# Edits to a minibinder against a Rheinheimera Hsp90 ATPase activator-like protein

The target was the Activator of Hsp90 ATPase homologue 1/2-like C-terminal domain-containing protein from Rheinheimera.

Target sequence: MVDSVLVQVRHLFRQPPTQVFDHWLAEHQAGRWMFATPHGRMHHLKLELAPNHQFRVTEQLQGRTWVHTGEYHQIHKPHLLLFSCTTSGTQPGRGEPDMVQMQFQSHPLGCELVLSHQTSGQWAPFRQQLIEGWTHIFAGLMAELNDREYQPGEILN

Starting binder sequence: MSERERRRRRVRRQIDRINRLLDELEAQPDPDEDLVEELEEAHLMVIMIGVALDQGEDPPKQYEREVEGVIERAERRIRAQ

Modelled complex:
């Protein structure tokens, strides 16, 4: 019996797939926008990418520290990332991890990122909130990539 | 007061109660890990309910009731200590 929900988000970047892919993975910059809970404030986001492609990211939300841990299962530059993720509070979660796939596709205007996020079925009523969370993350990524060309005060494209 | 406003107030109170319960459990030298996990799951759920309400959506009230059940069970357990 399947108890999961799939969320898909598409976002257009002006830069080619290689540049978007590399920027996402860059340890210093990926830590600034990797995972935000809905309407959370990313005040203390730390990314620790271990040699075995495991990661640990922390954030502050509603007065508590939340931890995202996971592992990159596939890194195929510049077109594909596949990773697992578990979100927990003070202790590592023991449930089934979420699975996230990122496809960086060439587009006439740059790169179309297609993200697919599979998570527990309990979140099915909150698909829109999950979409908004990823959209917020990608707006930050886009703003950083575009900072060299112009300052985005709004969502582009 | 609208129904959505009443739900927002309830959600805000639930978040505050969960924060206090987690603070109390974290102060214990050997906290009940199953209870901590259950409260943290409820916390994330009620935060998500709040976000949905702020966006003008009306998620099923069942989730608030489930969160309330977790909170009340935790309050009883801690107060009995």
């Amino acid at each position: 019996m399947v108890d999961s929900v799939l969320v898909q988000v598409r976002h257009l970047f002006r830069q080619p797939p290689t540049q978007v892919f590399d920027h996402w993975l860059a340890e210093h910059q990926a830590g600034r926008w990797m995972f935000a809970t809905p309407h959370g404030r990313m005040h203390h986001l730390k990314l620790e990418l271990a040699p075995n492609h495991q990661f640990r990211v922390t954030e502050q939300l509603q007065g508590r520290t939340w931890v995202h841990t996971g592992e990159y299962h596939q890194i195929h530059k510049p077109h594909l990332l596949l990773f697992s993720c578990t979100t927990s509070g003070t202790q590592p979660g023991r449930g089934e991890p979420d699975m996230v796939q990122m496809q960086f596709q060439s587009h006439p205007l740059g790169c179309e990122l297609v993200l697919s996020h599979q998570t527990s079925g309990q979140w099915a009523p909150f698909r829109q909130q999950l979409i908004e969370g990823w959209t917020h993350i990608f707006a930050g990524l886009m703003a950083e990539l575009n900072d060299r060309e112009y300052q985005p005060g709004e969502i582009l494209n | 007061m609208s129904e959505r406003e009443r739900r927002r107030r309830r959600v805000r109170r639930q978040i505050d109660r969960i924060n206090r319960l987690l603070d109390e459990l974290e102060a214990q030298p050997d906290p009940d890990e199953d209870l901590v996990e259950e409260l943290e799951e409820a916390h994330l759920m009620v935060i998500m309910i709040g976000v949905a309400l702020d966006q003008g959506e009306d998620p099923p009230k069942q989730y608030e009731r489930e969160v309330e059940g977790v909170i009340e069970r935790a309050e009883r357990r801690i107060r009995a200590q």

All structures and effects on binding described here came from a structure prediction model, and none was measured in a laboratory.

1. The binder edits D23S and E26Q left computed binding about level with the starting design, which remained the incumbent, the best design so far. Both acids, on the binder's first helix, had formed salt bridges with target R64. The serine only grazed that arginine, but the glutamine hydrogen-bonded to it, suggesting that a neutral polar partner could suffice.

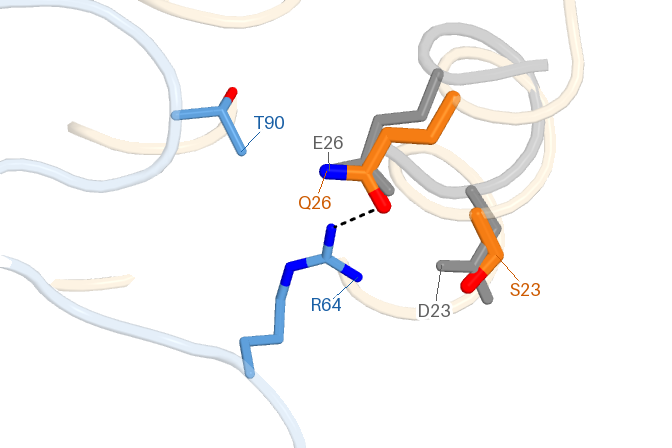
D23S and E26Q beside target R64 and T90, with old side chains in gray, new ones in orange and target residues in blue. Only one of the repeated predictions is pictured each time, with dashes for its possible hydrogen bonds; a bond that most other predictions lack is treated as absent in the text.

2. With L22M and L44D, the modelled interface deteriorated. Methionine rested against target R64 as leucine had. On the second helix, binder L44 had lain against target W66 and W123, and aspartate kept only W123. Placing a charge among these aromatic rings was probably costly, although the edit was not tested alone.

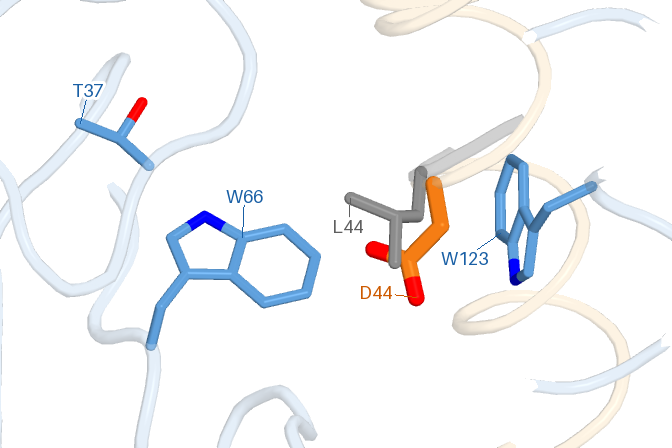
L44D with target T37, W66 and W123.

3. A52N and E57Q made the design far less likely to bind, by the model. Binder A52 had fitted against target F126 and Q129, whereas asparagine met only Q129. In the following loop, binder residue 57 shifted its hydrogen bond from target Q129 to E132, and binder Q55 also lost its bond to Q129. Disruption around this target glutamine was a plausible cause.

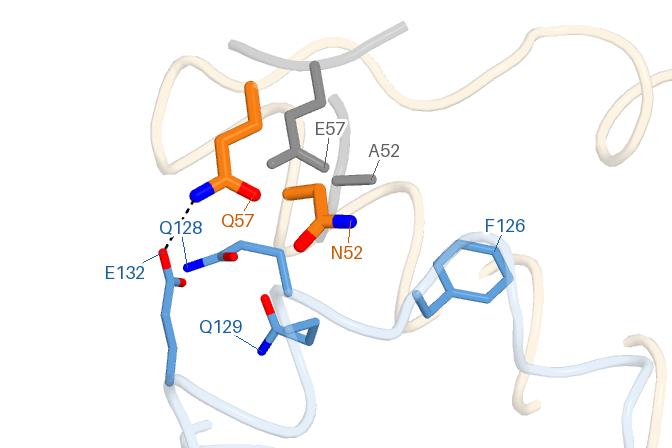
A52N and E57Q with target F126, Q128, Q129 and E132.

4. Computed binding went down when H43V was paired with A52N. Valine kept the histidine's contact with target W66 but not R64. The asparagine scarcely reached target Q129, binder E57 lost its hydrogen bond there, and binder P59 left target F126. Both designs containing A52N were consistent with a site better suited to a small, nonpolar side chain.

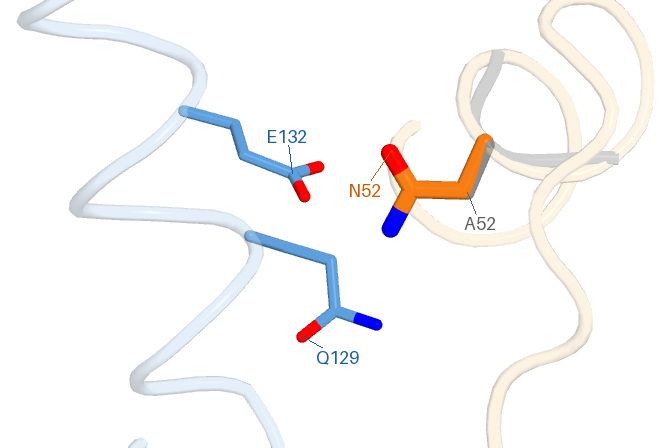
A52N near target Q129 and E132, with the old binder laid onto the new pose.

5. The design carrying Q55M and E57M showed a large deterioration of the modelled interface. Both original side chains had hydrogen-bonded to target Q129. Binder M55 instead lay against target Q129 and E132, and binder M57 against target Q128. Nonpolar contact apparently could not replace the polar bonds.

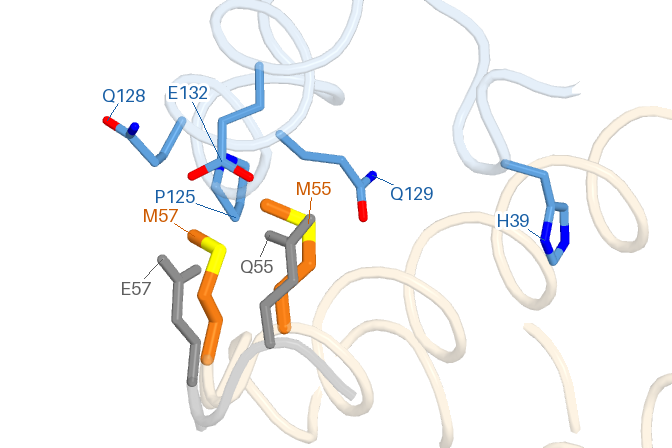
Q55M and E57M with target H39, P125, Q128, Q129 and E132.

6. E26D and I47P gave a design less likely to bind, by the model. The shorter acid preserved the salt bridge to target R64. Binder I47 had touched target L61 and Q62, and proline exchanged L61 for target H39. Lacking a backbone amide hydrogen, proline may also have strained the second helix.

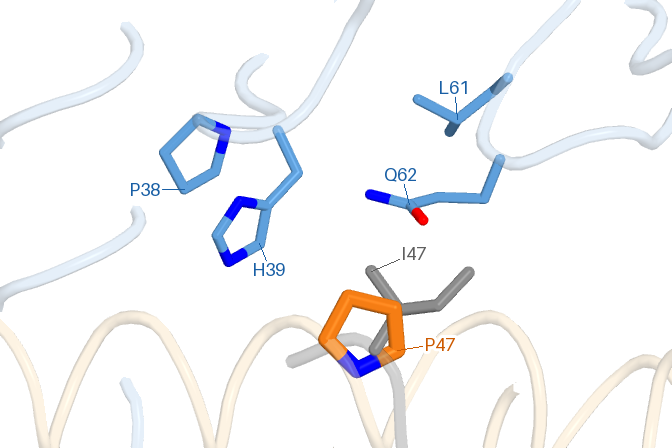
I47P with target P38, H39, L61 and Q62.

7. After L22V and L44V, computed binding went down. The valines retained the leucines' target partners, R64 for the first and W66 and W123 for the second, so direct contacts did not explain the decline. Elsewhere, binder E26 traded its salt bridge with target R64 for a hydrogen bond to target T90, and binder M45 left target Q122, perhaps because the shorter side chains altered the fit.

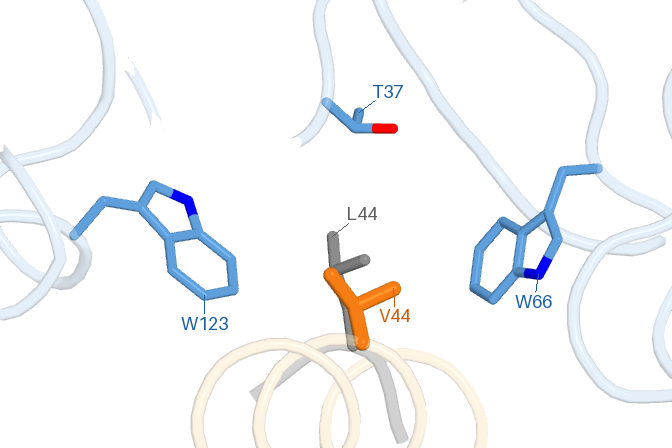
L44V with target T37, W66 and W123.

8. The modelled interface deteriorated with E40P and V51T. Binder E40 had hydrogen-bonded to the backbone of target G89 and T90 and to the T90 side chain. Proline, a poor helix former, made none of these bonds and merely brushed target W66. Threonine kept target Q129 but lost the valine's contacts with target P38 and H39. Either edit could have been responsible.

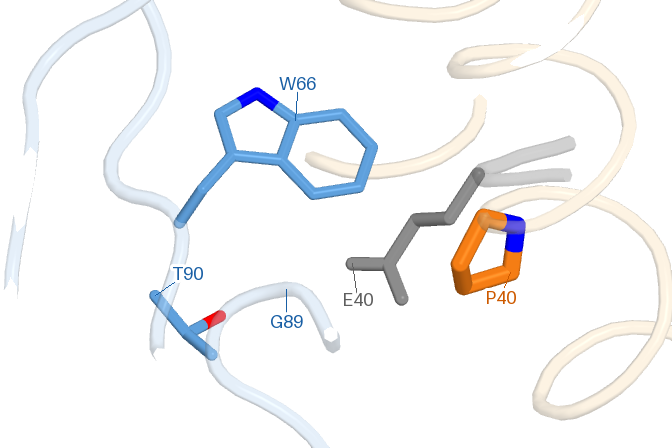
E40P with target W66, G89 and T90.

9. I49M together with P60Q lowered computed binding. Methionine still met target F126, but glutamine lost the proline's contact with target P125, and neighbouring binder P59 came away from target F126. The rigid proline may have held the binder's loop against this nonpolar patch.

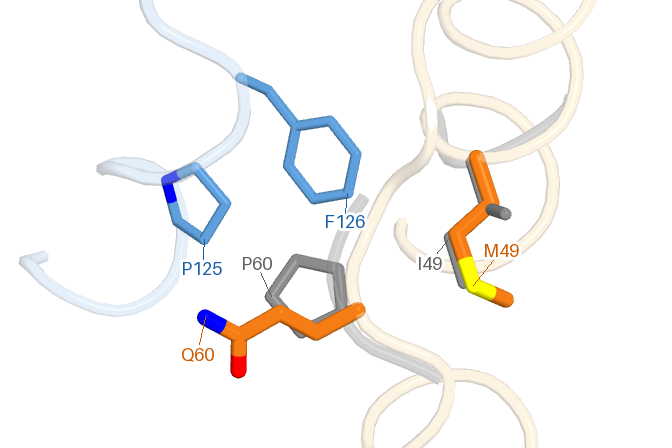
I49M and P60Q with target P125 and F126.

10. With L22D and E37W, the design was less likely to bind, by the model. Tryptophan lay against target R94, which the glutamate had hardly reached. Aspartate replaced leucine's packing against target R64 with a salt bridge, and binder E40 also paired with that arginine, while binder D23 and E26 lost their bridges. The added acid seemed to compete for a partner already engaged.

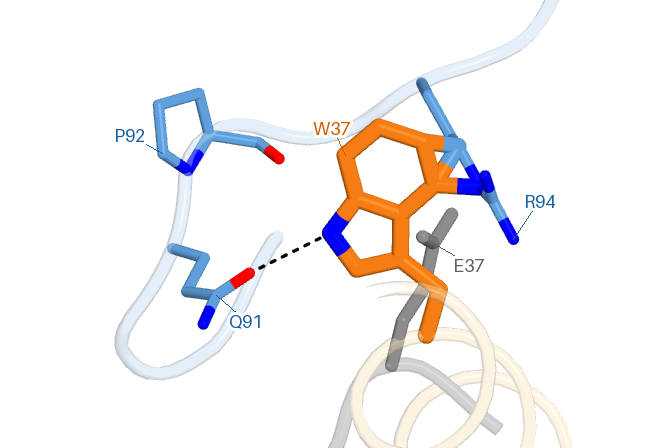
E37W with target Q91, P92 and R94.

11. E26P and P59Y caused the modelled interface to deteriorate, leaving the starting design as the incumbent. Neither new residue held a lasting contact, so both the salt bridge to target R64 and the proline's packing against target F126 disappeared. Design 1 had tolerated losing that bridge, which pointed toward the lost packing or an altered backbone.

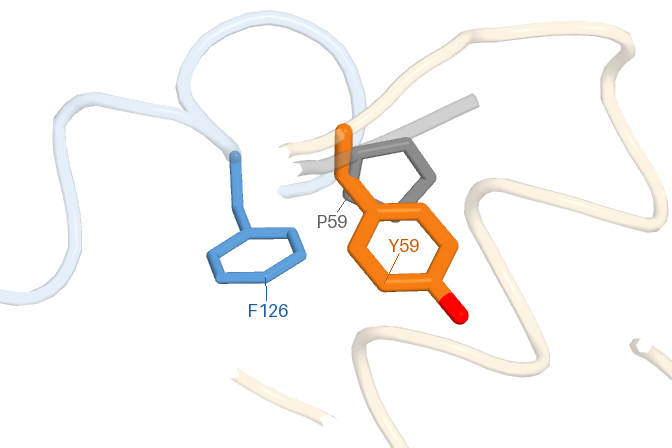
P59Y with target F126.

12. Computed binding went up with V36I and E37A, and this design became the incumbent. On the second helix, the valine had only skimmed target T90, and the glutamate target R94. Both replacements settled against target Q91, while binder E40 gained a salt bridge to target R64. A larger nonpolar residue beside a small one probably fitted this target loop better, though neither edit was isolated.

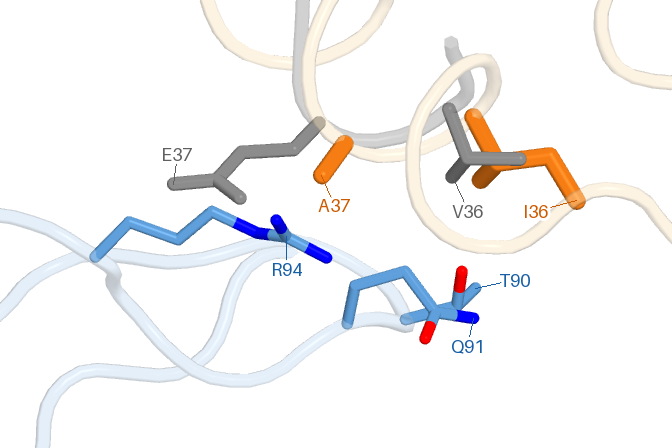
V36I and E37A with target T90, Q91 and R94.

13. Adding E57K and P60G to the new incumbent sent computed binding sharply down. Binder E57 had touched target Q128 and hydrogen-bonded to Q129. Lysine, whose charged amine cannot accept a hydrogen bond, made only glancing contact with either. Glycine lost the contact with target P125 and may have loosened the binder's loop.

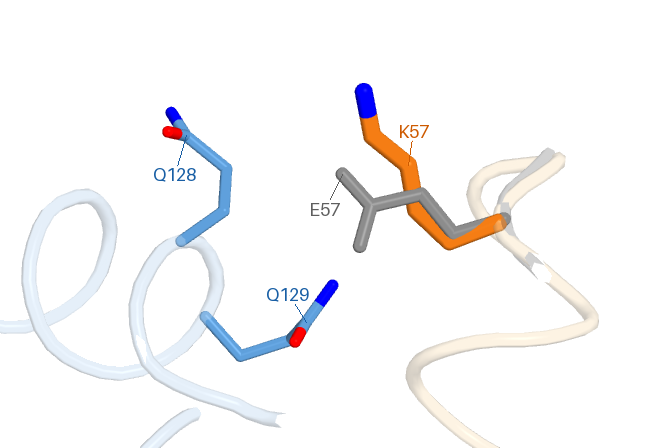
E57K with target Q128 and Q129.

14. P31L and E40F left the modelled interface about as good as the incumbent's and were not retained. Leucine, in a binder loop, just reached target Q91, where proline had made no stable contact. Phenylalanine gave up the glutamate's salt bridge and hydrogen bonds but lay against target R64, W66 and G89. Aromatic packing apparently compensated for the polar bonds.

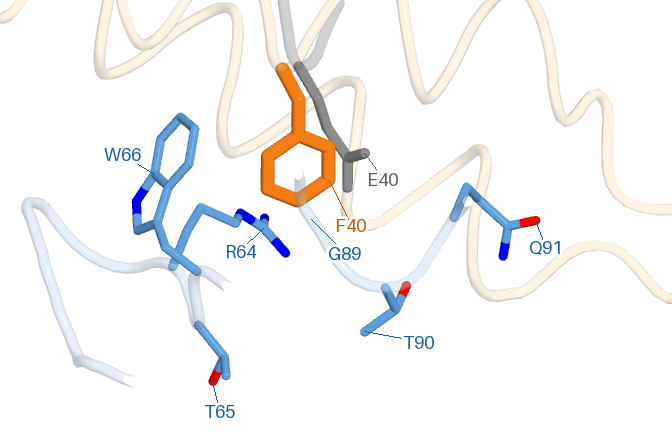
E40F with target R64, T65, W66, G89, T90 and Q91.

15. By the model, M45V and Q55H made the design much less likely to bind. Binder M45 had spanned target Q122, W123 and F126, whereas the shorter valine reached only W123. Histidine rested against target H39, without the glutamine's hydrogen bonds to target Q129 and E132. Both losses may have contributed.

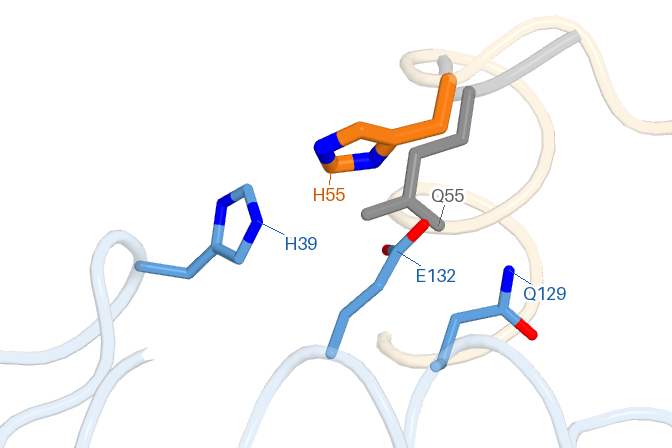
Q55H with target H39, Q129 and E132.

16. The modelled interface improved with H43M and Q55D, and both edits joined the incumbent. Methionine kept the histidine's contact with target W66 but not R64, and binder L44 moved from target W123 to T87. Aspartate preserved the hydrogen bond to target Q129 but lost that to E132, now a nearby like charge. Methionine's fit against tryptophan, or a new hydrogen bond from binder N19 to target R64, may have outweighed the repulsion, but neither edit could be credited alone.

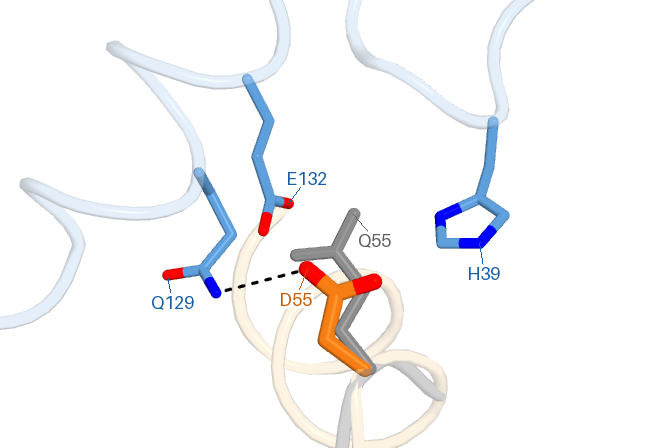
Q55D with target H39, Q129 and E132.

17. With I47A and V51Y, computed binding was essentially unchanged, and the incumbent stood. Alanine kept target Q62 but lost L61, while tyrosine met target H39 in place of the valine's Q129. Binder M43 gained contact with target Q62. These exchanges may have balanced, suggesting that the decline in design 6 involved more than losing target L61.

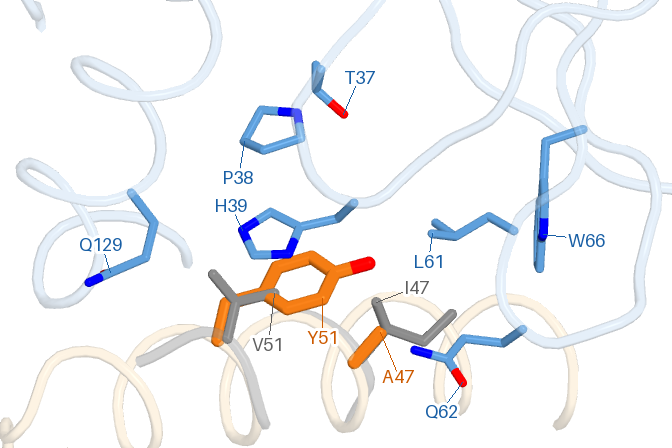
I47A and V51Y with target T37, P38, H39, L61, Q62, W66 and Q129.

Design 16 was the best overall, carrying V36I, E37A, H43M and Q55D. By the model, it was far more likely to bind than the starting design, and its interface was predicted with confidence.

Final binder sequence: MSERERRRRRVRRQIDRINRLLDELEAQPDPDEDLIAELEEAMLMVIMIGVALDDGEDPPKQYEREVEGVIERAERRIRAQ

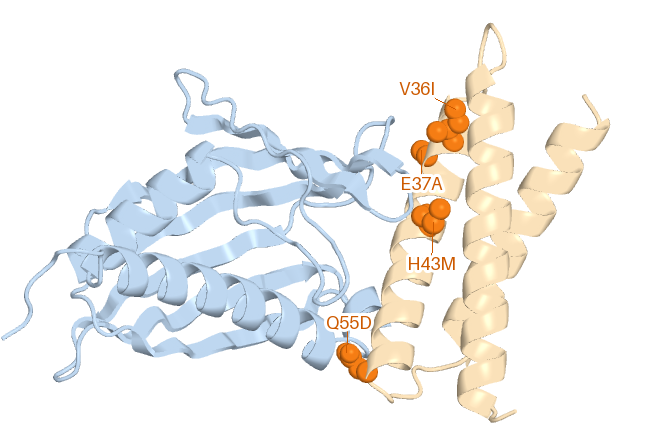
The final complex, with the target in pale blue, the binder in pale orange and side chains that differ from the start as orange spheres.

The predictions favored a binder whose second helix presented a largely nonpolar face. Binder I36 and A37 met target Q91, binder M43 and L44 covered target W66, and binder M45, M48, I49 and a small A52 lay over the patch formed by target W123 and F126. Beyond these, the preferred design offered hydrogen-bond acceptors, D55 and E57, to target Q129, and loop prolines P59 and P60 to target F126 and P125. Target R64 was best served by binder L22 with polar neighbours at 19, 23 and 26, which did not have to be charged. Binder position 40 accepted glutamate or phenylalanine, and positions 47 and 51 tolerated a paired change of size.

Because edits came in pairs, the features to avoid remained inferences. The predictions disfavored new prolines in the helices, aspartate or valine at binder position 44, replacement of binder L22, a shorter side chain at 45, asparagine at 52 and removal of either of those loop prolines. Every one of the steepest falls in computed binding included an edit at binder position 55 or 57 that removed its hydrogen bond to target Q129.